A tyrosine on a helix of the target, offering both an aromatic face and a hydrogen-bonding hydroxyl, marked the site addressed by this nanobody. The target was a pyridoxamine 5'-phosphate oxidase family protein from Ruminococcus sp. YH-rum2234, and the sequence used may represent one domain of it. All structures and outcomes described here came from computation, and no affinity was measured.

Target sequence: MKEVYEFLKNCGTFYLATEENGQPHVRPFGAVCEFEGKLYIVTNNQKKVYRQMLKNGKVEICGMNNGKWIRVEGTVKEDLRREARVAMMENNTAALSSMYSVDDNLMTVLYFEGGTATIYSFTEEPKVIKM

Starting nanobody (VHH, 113 residues): DVQLVESGGGLVQPGGSLRLSCAASESIIEDYTMAWYRQGPGEQRELVAVINLVDRTAYADSVKGRFTISRDNAKNMVYLLMSNLRPEDTAVYYCNRNPKSPWGQGTQVTVSS

Folding the sequences together gives this model.
Amino acid sequence: MKEVYEFLKNCGTFYLATEENGQPHVRPFGAVCEFEGKLYIVTNNQKKVYRQMLKNGKVEICGMNNGKWIRVEGTVKEDLRREARVAMMENNTAALSSMYSVDDNLMTVLYFEGGTATIYSFTEEPKVIKM
Amino acid sequence: DVQLVESGGGLVQPGGSLRLSCAASESIIEDYTMAWYRQGPGEQRELVAVINLVDRTAYADSVKGRFTISRDNAKNMVYLLMSNLRPEDTAVYYCNRNPKSPWGQGTQVTVSS
């Protein structure tokens, strides 16, 4: 888990793929945290991506950094607890504080419930990490 | 754009129960996280309960175990069942999906000591 989090953090920007009625959708994401041993992402509960993830939590993340790239596949679920939103805000204050507050009923966090991360390079065998 | 009308408030004794209702003018509640807020005398509006699109819920610590949020998508209704009421629960209660959306008139709950 720690290695997956650090890789994504160091990408800065990573890309989240979701699905709606058989159609894939993808957009950039920039904030990630580790909380209670799980990988968390953040969004606005008014966006299509939020509704897509709640209706079908199967997602994939892709990020590239320093000639390596990661694919994280798994199922996400919303965490409604305040402490999860606080953890995300504290780990990403500069990026998030102008857009959200932890009690605004807009900021929402989701975590990977299990899943598989694979780190690729041009020179080594892929490294598989169970989450 | 969508009107939300709160009702069900009133005067109640400590320890009593009330069920608040939130009626939506359109079929929108199934697509959004819905929430109840309250604003006590001289206080800021505070989040009390939320329910997401798949009916998972969360509550403020001050009401956990005493309040229950629910919804009926067929009737376009969101509910707040309040039990074991205390004088501190006295407030105007509002429902909303997005805190940037216009607020309704709310419904007054008064718990007399």
């Amino acid at each position: 888990m720690k290695e997956v989090y650090e890789f994504l953090k160091n990408c800065g920007t990573f890309y989240l793929a979701t699905e709606e009625n058989g159609q894939p959708h993808v957009r950039p994401f920039g904030a990630v945290c580790e909380f209670e041993g799980k990988l968390y992402i953040v969004t606005n509960n008014q966006k299509k991506v939020y509704r897509q993830m709640l209706k079908n939590g199967k997602v994939e993340i892709c990020g590239m950094n320093n000639g390596k790239w990661i694919r994280v596949e798994g199922t996400v679920k919303e965490d409604l607890r305040r402490e999860a939103r606080v953890a995300m805000m504290e780990n990403n204050t500069a990026a998030l504080s102008s857009m959200y507050s932890v009690d605004d009923n807009l900021m929402t966090v989701l975590y990977f419930e299990g899943g598989t991360a694979t780190i690729y390079s041009f020179t080594e065998e892929p490294k598989v990490i169970k989450m | 754009d969508v009107q939300l009308v709160e009702s069900g408030g009133g005067l109640v004794q400590p320890g009593g129960s009330l069920r608040l209702s939130c009626a939506a003018s359109e079929s929108i509640i199934e697509d959004y996280t819905m929430a109840w807020y309250r604003q006590g005398p001289g206080e800021q509006r505070e989040l009390v309960a939320v329910i997401n699109l798949v009916d998972r819920t969360a509550y403020a610590d001050s009401v956990k175990g005493r309040f229950t949020i629910s919804r009926d998508n067929a009737k376009n209704m969101v509910y707040l069942l309040m039990s074991n009421l205390r004088p501190e629960d006295t407030a105007v209660y509002y429902c909303n999906r997005n805190p940037k959306s216009p607020w309704g008139q709310g419904t007054q709950v008064t718990v007399s000591s």

Residues were numbered sequentially along each chain, without an antibody numbering scheme. In the starting model, the target's tyrosine, Tyr50, formed a hydrogen bond with Thr33 of the binder's CDR1. Also in CDR1, Asp31 made a salt bridge with target Lys55, and Tyr32 rested against target Gln46. In CDR2, Leu53 lay on the target's helical residues Tyr50, Arg51 and Leu54, Asn52 and Arg56 hydrogen-bonded to target Glu78, and Ala58 met target Leu80. In CDR3, Arg97 hydrogen-bonded to target Gln46, and Pro99 leaned on target Leu106.

A script chose the mutations. Each trial was built on and compared with the parent sequence, meaning the best design up to that point.

In trial 1, Tyr32Gly was computed to be unfavorable. The CDR1 tyrosine had rested against target Gln46, and the glycine variant could not be placed on the target with confidence. Glycine removes the ring and loosens the backbone, so the loss probably reflected a missing contact surface, a less ordered loop, or both.

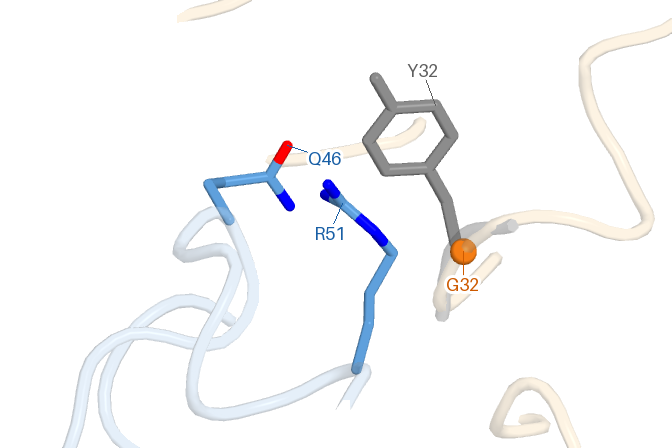
Tyr32Gly is shown near target Gln46 and Arg51, with the old side chain in gray, the new residue in orange and target residues in blue. Only one of the repeated predictions is pictured each time, with dashes for its possible hydrogen bonds; the text follows the consensus of the predictions, so the two can differ.

Trial 2, Pro99Arg, left predicted affinity essentially unchanged. The CDR3 proline had contacted only target Leu106. Arginine kept that contact, formed a salt bridge with target Asp104 and hydrogen-bonded to the backbone of target Met99, while the backbone of binder Arg97 gained a bond to target Asn105. The cost of desolvating and ordering a long charged side chain may have offset these additions, and the mutation was not kept.

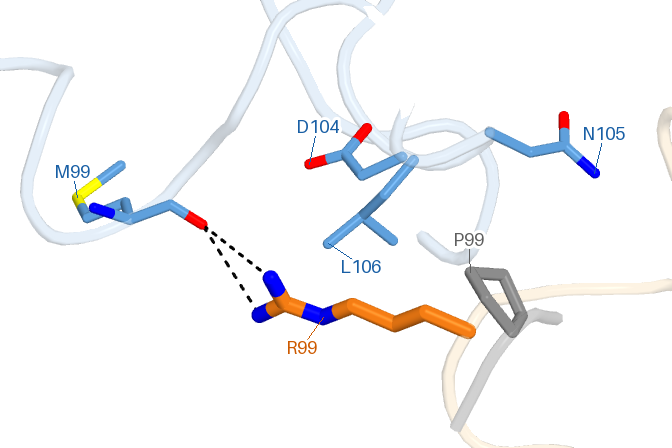
Pro99Arg is shown with target Met99, Asp104, Asn105 and Leu106.

With Leu53Asn + Pro99Asn in trial 3, predicted affinity decreased sharply. No reliable binding mode emerged. Both mutations put a polar amide where a nonpolar side chain had touched the target, at the Tyr50 helix and at Leu106 respectively. Losing the leucine's broad coverage of the helix was a plausible cause, but the two effects could not be separated.

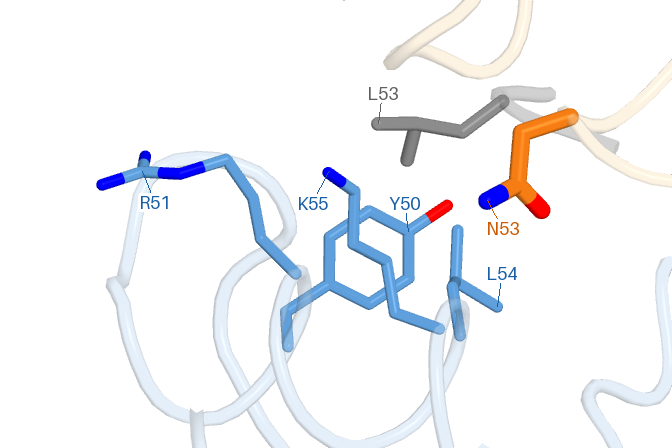
Leu53Asn is shown beside target Tyr50, Arg51, Leu54 and Lys55.

Thr33Asp + Pro99Phe, in trial 4, performed on a par with the parent sequence in silico. Aspartate preserved the hydrogen bond to target Tyr50 and sat against that residue and Asn45, but brought its negative charge close to target Glu78. Phenylalanine contacted target Asp104 in place of Leu106, and the backbone of binder Arg97 again reached target Asn105. Added contact and charge repulsion may have cancelled out, and neither mutation was retained.

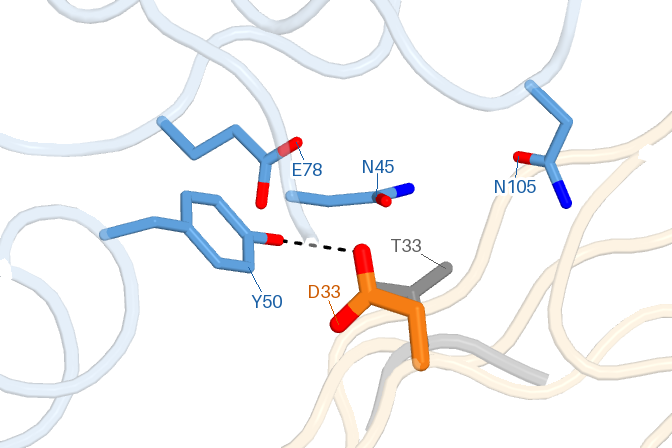
Thr33Asp is shown among target Asn45, Tyr50, Glu78 and Asn105.

In trial 5, Asp31Thr + Tyr32Trp was neither superior nor inferior by the score. Threonine gave up the salt bridge with target Lys55 and only grazed target Arg51, whereas tryptophan took over the tyrosine's contact with target Gln46. Elsewhere, binder Leu47, Asn52 and Arg97 picked up contacts with target Asp103, Leu80 and Asn105, respectively. The result suggested that another aromatic ring could serve at position 32 and that the salt bridge was dispensable, although compensation remained possible. The parent sequence stayed in place.

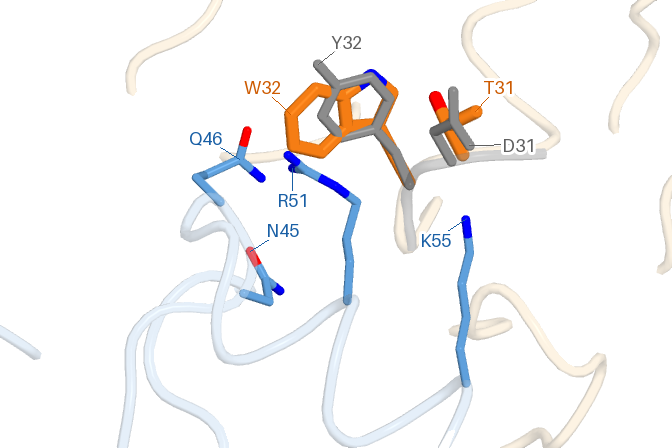
Asp31Thr + Tyr32Trp is shown with target Asn45, Gln46, Arg51 and Lys55.

Thr33Tyr underperformed in silico in trial 6. The larger side chain lay against target Asn45 and hydrogen-bonded to target Asn105, but the threonine's bond to target Tyr50 disappeared. A tyrosine carries its hydroxyl much farther from the backbone, which probably made it a poor fit for a partner so close at hand.

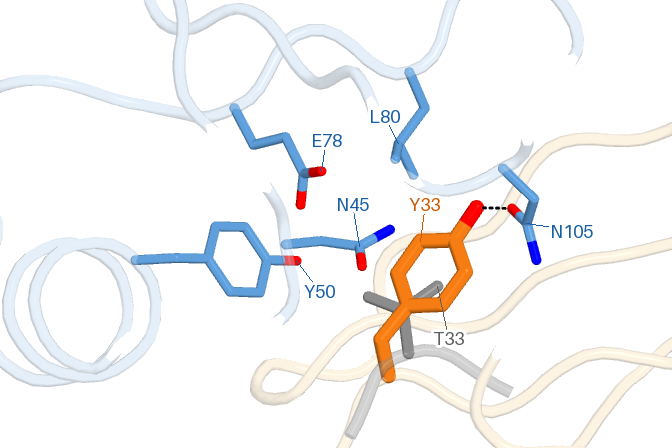
Thr33Tyr is shown with target Asn45, Tyr50, Glu78, Leu80 and Asn105.

Trial 7 introduced Tyr32Asp + Pro99Leu, which was computed to be strongly unfavorable. The model of the complex was too uncertain for new contacts to be assigned. Aspartate removed the ring that had met target Gln46, and leucine replaced the proline beside target Leu106. Since binder position 99 had accepted bulky residues and position 32 had suffered without a ring, the aspartate was the likelier cause, though it was not tested alone.

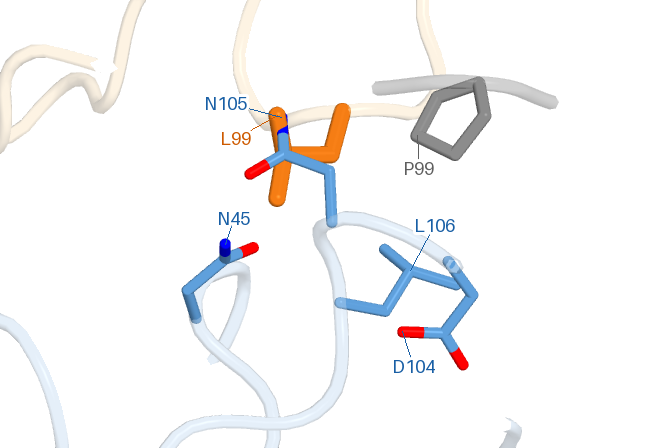
Pro99Leu is shown near target Asn45, Asp104, Asn105 and Leu106, with the variant laid onto the pose of the parent sequence.

Predicted affinity decreased steeply for Thr33Arg + Asn52Ala in trial 8. The pair removed the side chains that had hydrogen-bonded to target Tyr50 and Glu78, and no dependable pose was found. Arginine may have been too long for position 33, and alanine could not replace the amide's hydrogen bond in CDR2. Either change might have accounted for the loss.

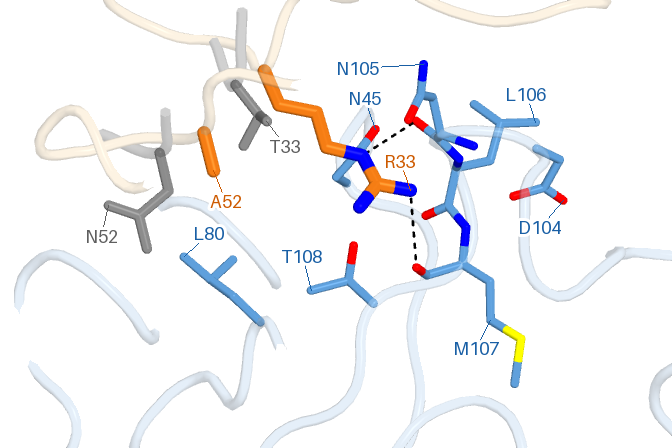
Thr33Arg + Asn52Ala is shown with target Asn45, Leu80, Asp104, Asn105, Leu106, Met107 and Thr108.

In trial 9, Ala35Phe + Leu53Asp was far inferior by the score. Its placement on the target was again unresolved. Binder Ala35 had only just reached target Asn105, and a phenyl ring there may have crowded the interface. Aspartate put a charge where leucine had covered target Tyr50, Arg51 and Leu54. Whatever attraction Arg51 offered did not rescue the pair, consistent with a need for nonpolar contact along this helix.

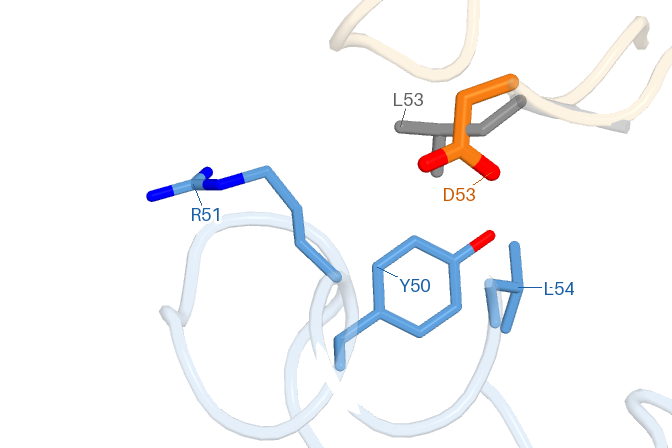
Leu53Asp is shown beside target Tyr50, Arg51 and Leu54, with the variant superimposed on the pose of the parent sequence.

Asn98Gly, in trial 10, outperformed the parent sequence by a wide margin in silico. The CDR3 asparagine had made only glancing contact with target Gln46 and Leu106, and glycine was similarly marginal against Gln46 and Asn105. Direct contacts therefore did not explain the gain. Removing the side chain may have relieved crowding or allowed a backbone conformation that seated the loop better. This variant became the parent sequence.

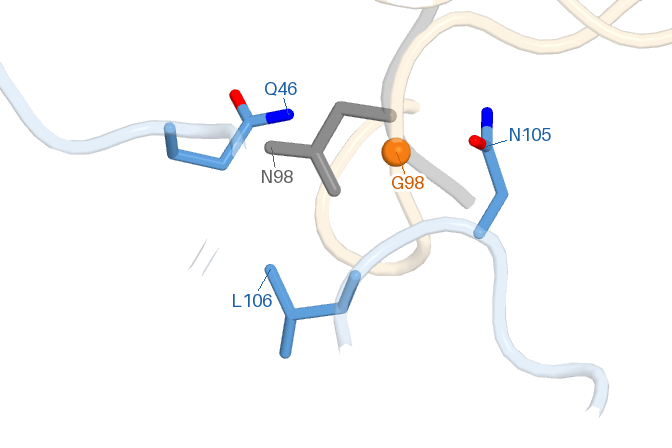
Asn98Gly is shown with target Gln46, Asn105 and Leu106.

Trial 11 tested Ala58Ile, which was computed to be highly unfavorable. The CDR2 alanine had fitted against target Leu80, and with isoleucine the complex lost any well-defined arrangement. A larger hydrophobic residue can suit a leucine partner, but here the methyl group probably already filled the available space.

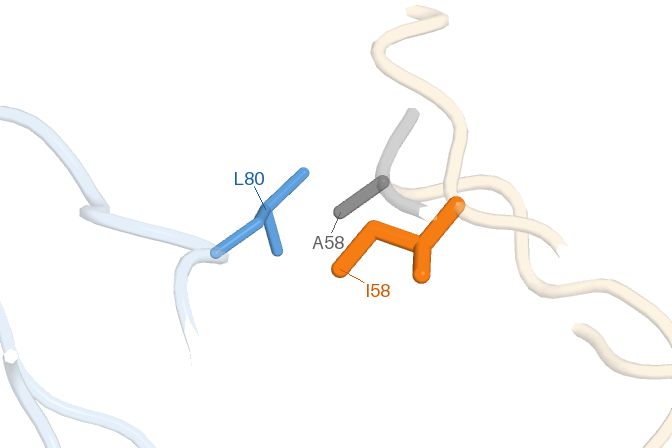
Ala58Ile is shown next to target Leu80.

Ala35Ser + Asn52Leu underperformed severely in silico in trial 12. In the parent sequence, binder Ala35 now sat against target Asn105, while binder Asn52 bonded to target Glu78 and touched Leu80. The variant yielded no trustworthy pose. Leucine resembles asparagine in size but cannot donate a side-chain hydrogen bond to a carboxylate, and serine added a hydroxyl at a close contact. As in trial 8, the importance of Asn52 was suggested but not isolated.

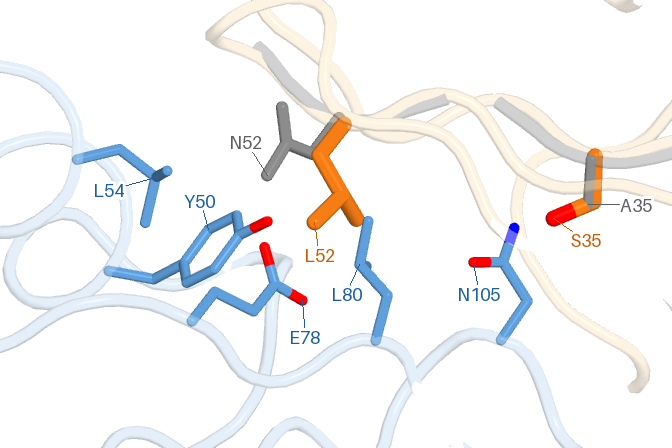
Ala35Ser + Asn52Leu is shown with target Tyr50, Leu54, Glu78, Leu80 and Asn105, after overlay of the variant on the pose of the parent sequence.

In trial 13, Pro99Ser increased predicted affinity. The proline's contact with target Leu106 gave way to close contact with target Asp104, including a backbone-to-backbone hydrogen bond and a further bond to that residue's main chain. Unlike proline, serine has a backbone NH, and its hydroxyl is held near the chain. The earlier replacements at this position also had an NH yet brought no gain, so serine's small size, or the newly adjacent Gly98, probably mattered too. The mutation was carried forward.

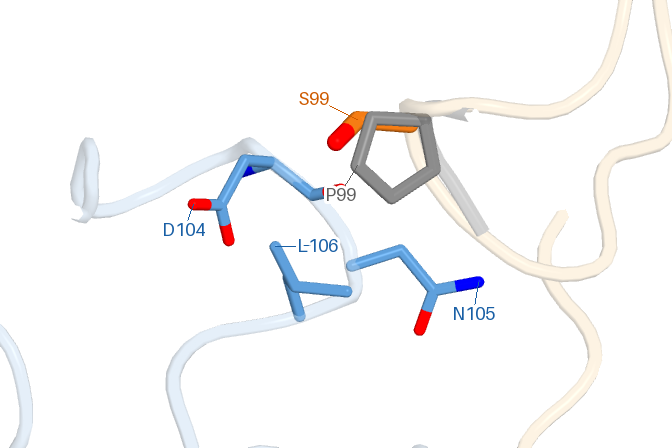
Pro99Ser is shown with target Asp104, Asn105 and Leu106.

Trial 14, Thr33Ser, was inferior by the score. Serine retained both the hydrogen bond to target Tyr50 and the backbone bond to target Asn105 that the threonine had by then acquired. Elsewhere, however, binder Asp31 lost its salt bridge with target Lys55, and binder Asn96 lost a hydrogen bond to target Asn105. Keeping the Tyr50 bond was thus not sufficient. Serine may have filled the space less well than threonine or the previously tolerated aspartate, letting neighboring residues shift.

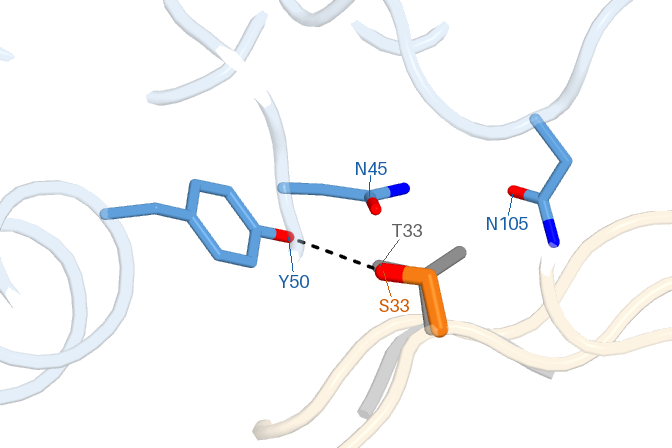
Thr33Ser is shown with target Asn45, Tyr50 and Asn105.

Gly98Pro caused a large decrease in predicted affinity in trial 15. Glycine had only brushed target Gln46, Asp104 and Asn105, yet the proline variant had no credible docked arrangement. Proline adds bulk and restricts the backbone. Together with the advantage of glycine over asparagine, this implied that CDR3 needed conformational freedom or minimal volume at this position.

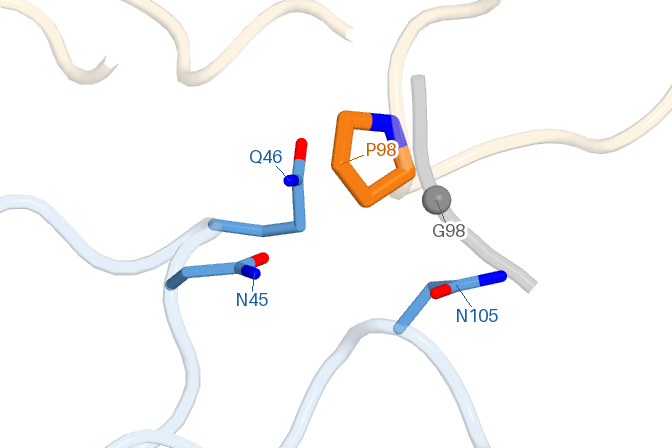
Gly98Pro is shown near target Asn45, Gln46 and Asn105.

In trial 16, Glu30Lys + Ser101Arg was computed to be favorable. Binder position 30 had no persistent target contact before or after. In CDR3, Ser101 had also lacked one, but the longer arginine reached target Gln46 with a hydrogen bond, and binder Lys100 gained a bond to the backbone of target Met99. The salt bridge from binder Asp31 to target Lys55 was lost, as was the contact between binder Leu53 and target Leu54. The arginine offered the more direct explanation, but both mutations made the binder more positive, which could suit the acidic residues of the site, so neither could be credited alone. Both entered the parent sequence.

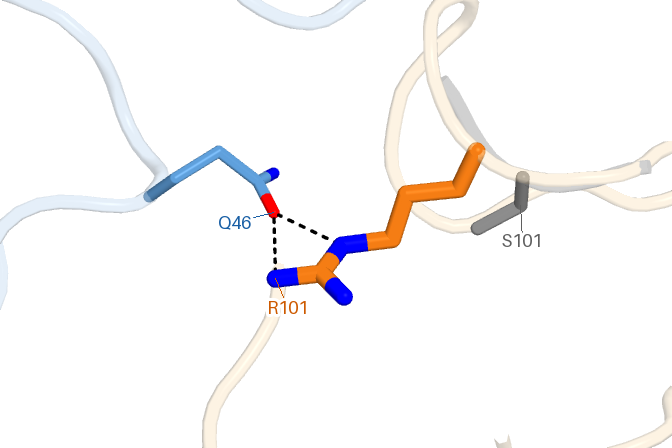
Ser101Arg is shown with target Gln46.

Val54Leu, in trial 17, was computed to be roughly neutral. Both side chains at this CDR2 position rested on the target's own Leu54, and binder Asn52 also came into contact with that leucine in the variant. Valine apparently supplied enough nonpolar surface already, and it was retained.

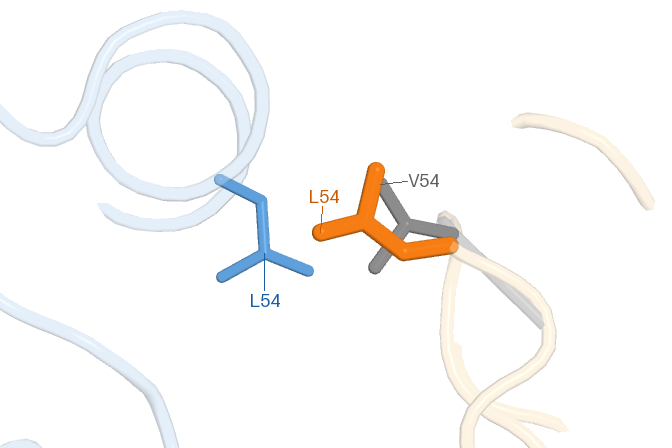
Binder Val54Leu is shown against target Leu54.

Trial 18 combined Ala35Ile + Arg97Lys and greatly underperformed the parent sequence in silico. Isoleucine still touched target Asn105, lysine kept the backbone hydrogen bond to target Gln46, and binder Val50 gained contact with target Leu80. However, binder Thr33 and Tyr37 lost their hydrogen bonds to target Asn105, and binder Leu47 parted from target Asp103. These losses suggested that the bulkier residue at position 35 had pushed against the target loop, although a contribution from the lysine could not be excluded.

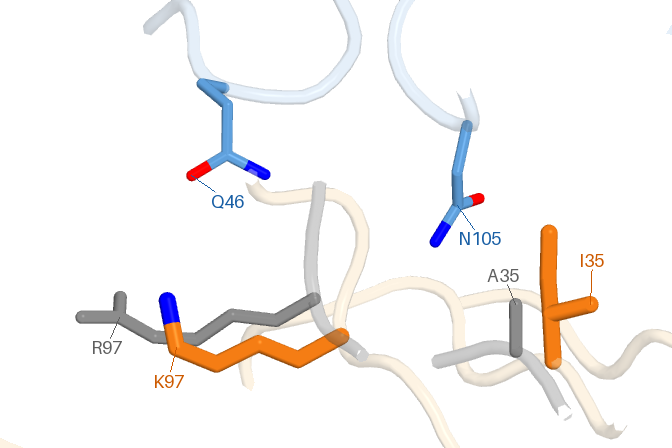
Ala35Ile + Arg97Lys is shown with target Gln46 and Asn105.

The best design overall was that of trial 16, carrying Glu30Lys + Asn98Gly + Pro99Ser + Ser101Arg. It was far superior to the starting nanobody by the score, and its interface was predicted with confidence.

Final sequence: DVQLVESGGGLVQPGGSLRLSCAASESIIKDYTMAWYRQGPGEQRELVAVINLVDRTAYADSVKGRFTISRDNAKNMVYLLMSNLRPEDTAVYYCNRGSKRPWGQGTQVTVSS

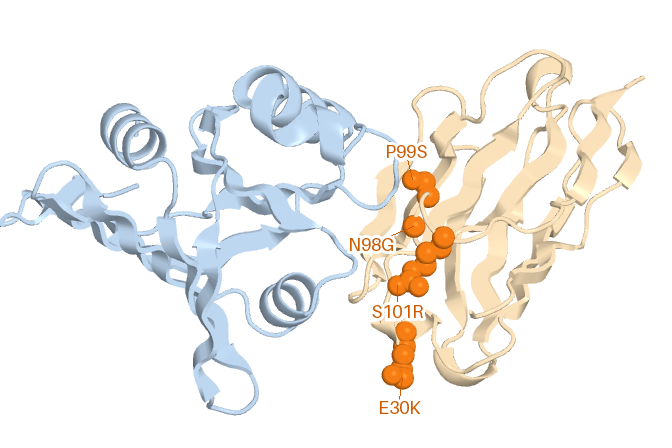
The whole final complex is shown with the target in pale blue, the binder in pale orange and the side chains that differ from the start as orange spheres.

Overall, the predictions favored a binder that fitted closely around the target loop from Asp103 to Leu106. Target Asn105 was engaged by binder Thr33, Ala35 and Asn96 and by framework Tyr37, which joined Leu47 in contacting target Asp103. In CDR3, the preferred residues were glycine at 98 and a small hydrogen-bonding serine at 99, facing target Asp104, with Lys100 reaching target Met99 and Leu106. Target Gln46 was best served by an aromatic ring at binder position 32, the backbone of Arg97 and, in the best design, a long hydrogen-bond donor at 101. The target helix favored threonine at binder position 33 for Tyr50 and aliphatic side chains at 53 and 54, while target Glu78 and Leu80 were matched by the binder's Asn52 amide and small Ala58.

The predictions disfavored added bulk at binder position 58, proline at 98, glycine at 32, and either tyrosine or serine at 33. Evidence from paired mutations also argued against replacing Ala35, removing the amide at 52 or making 53 polar. The salt bridge to target Lys55 appeared expendable, and extra charged or hydrophobic contacts did not by themselves raise predicted affinity.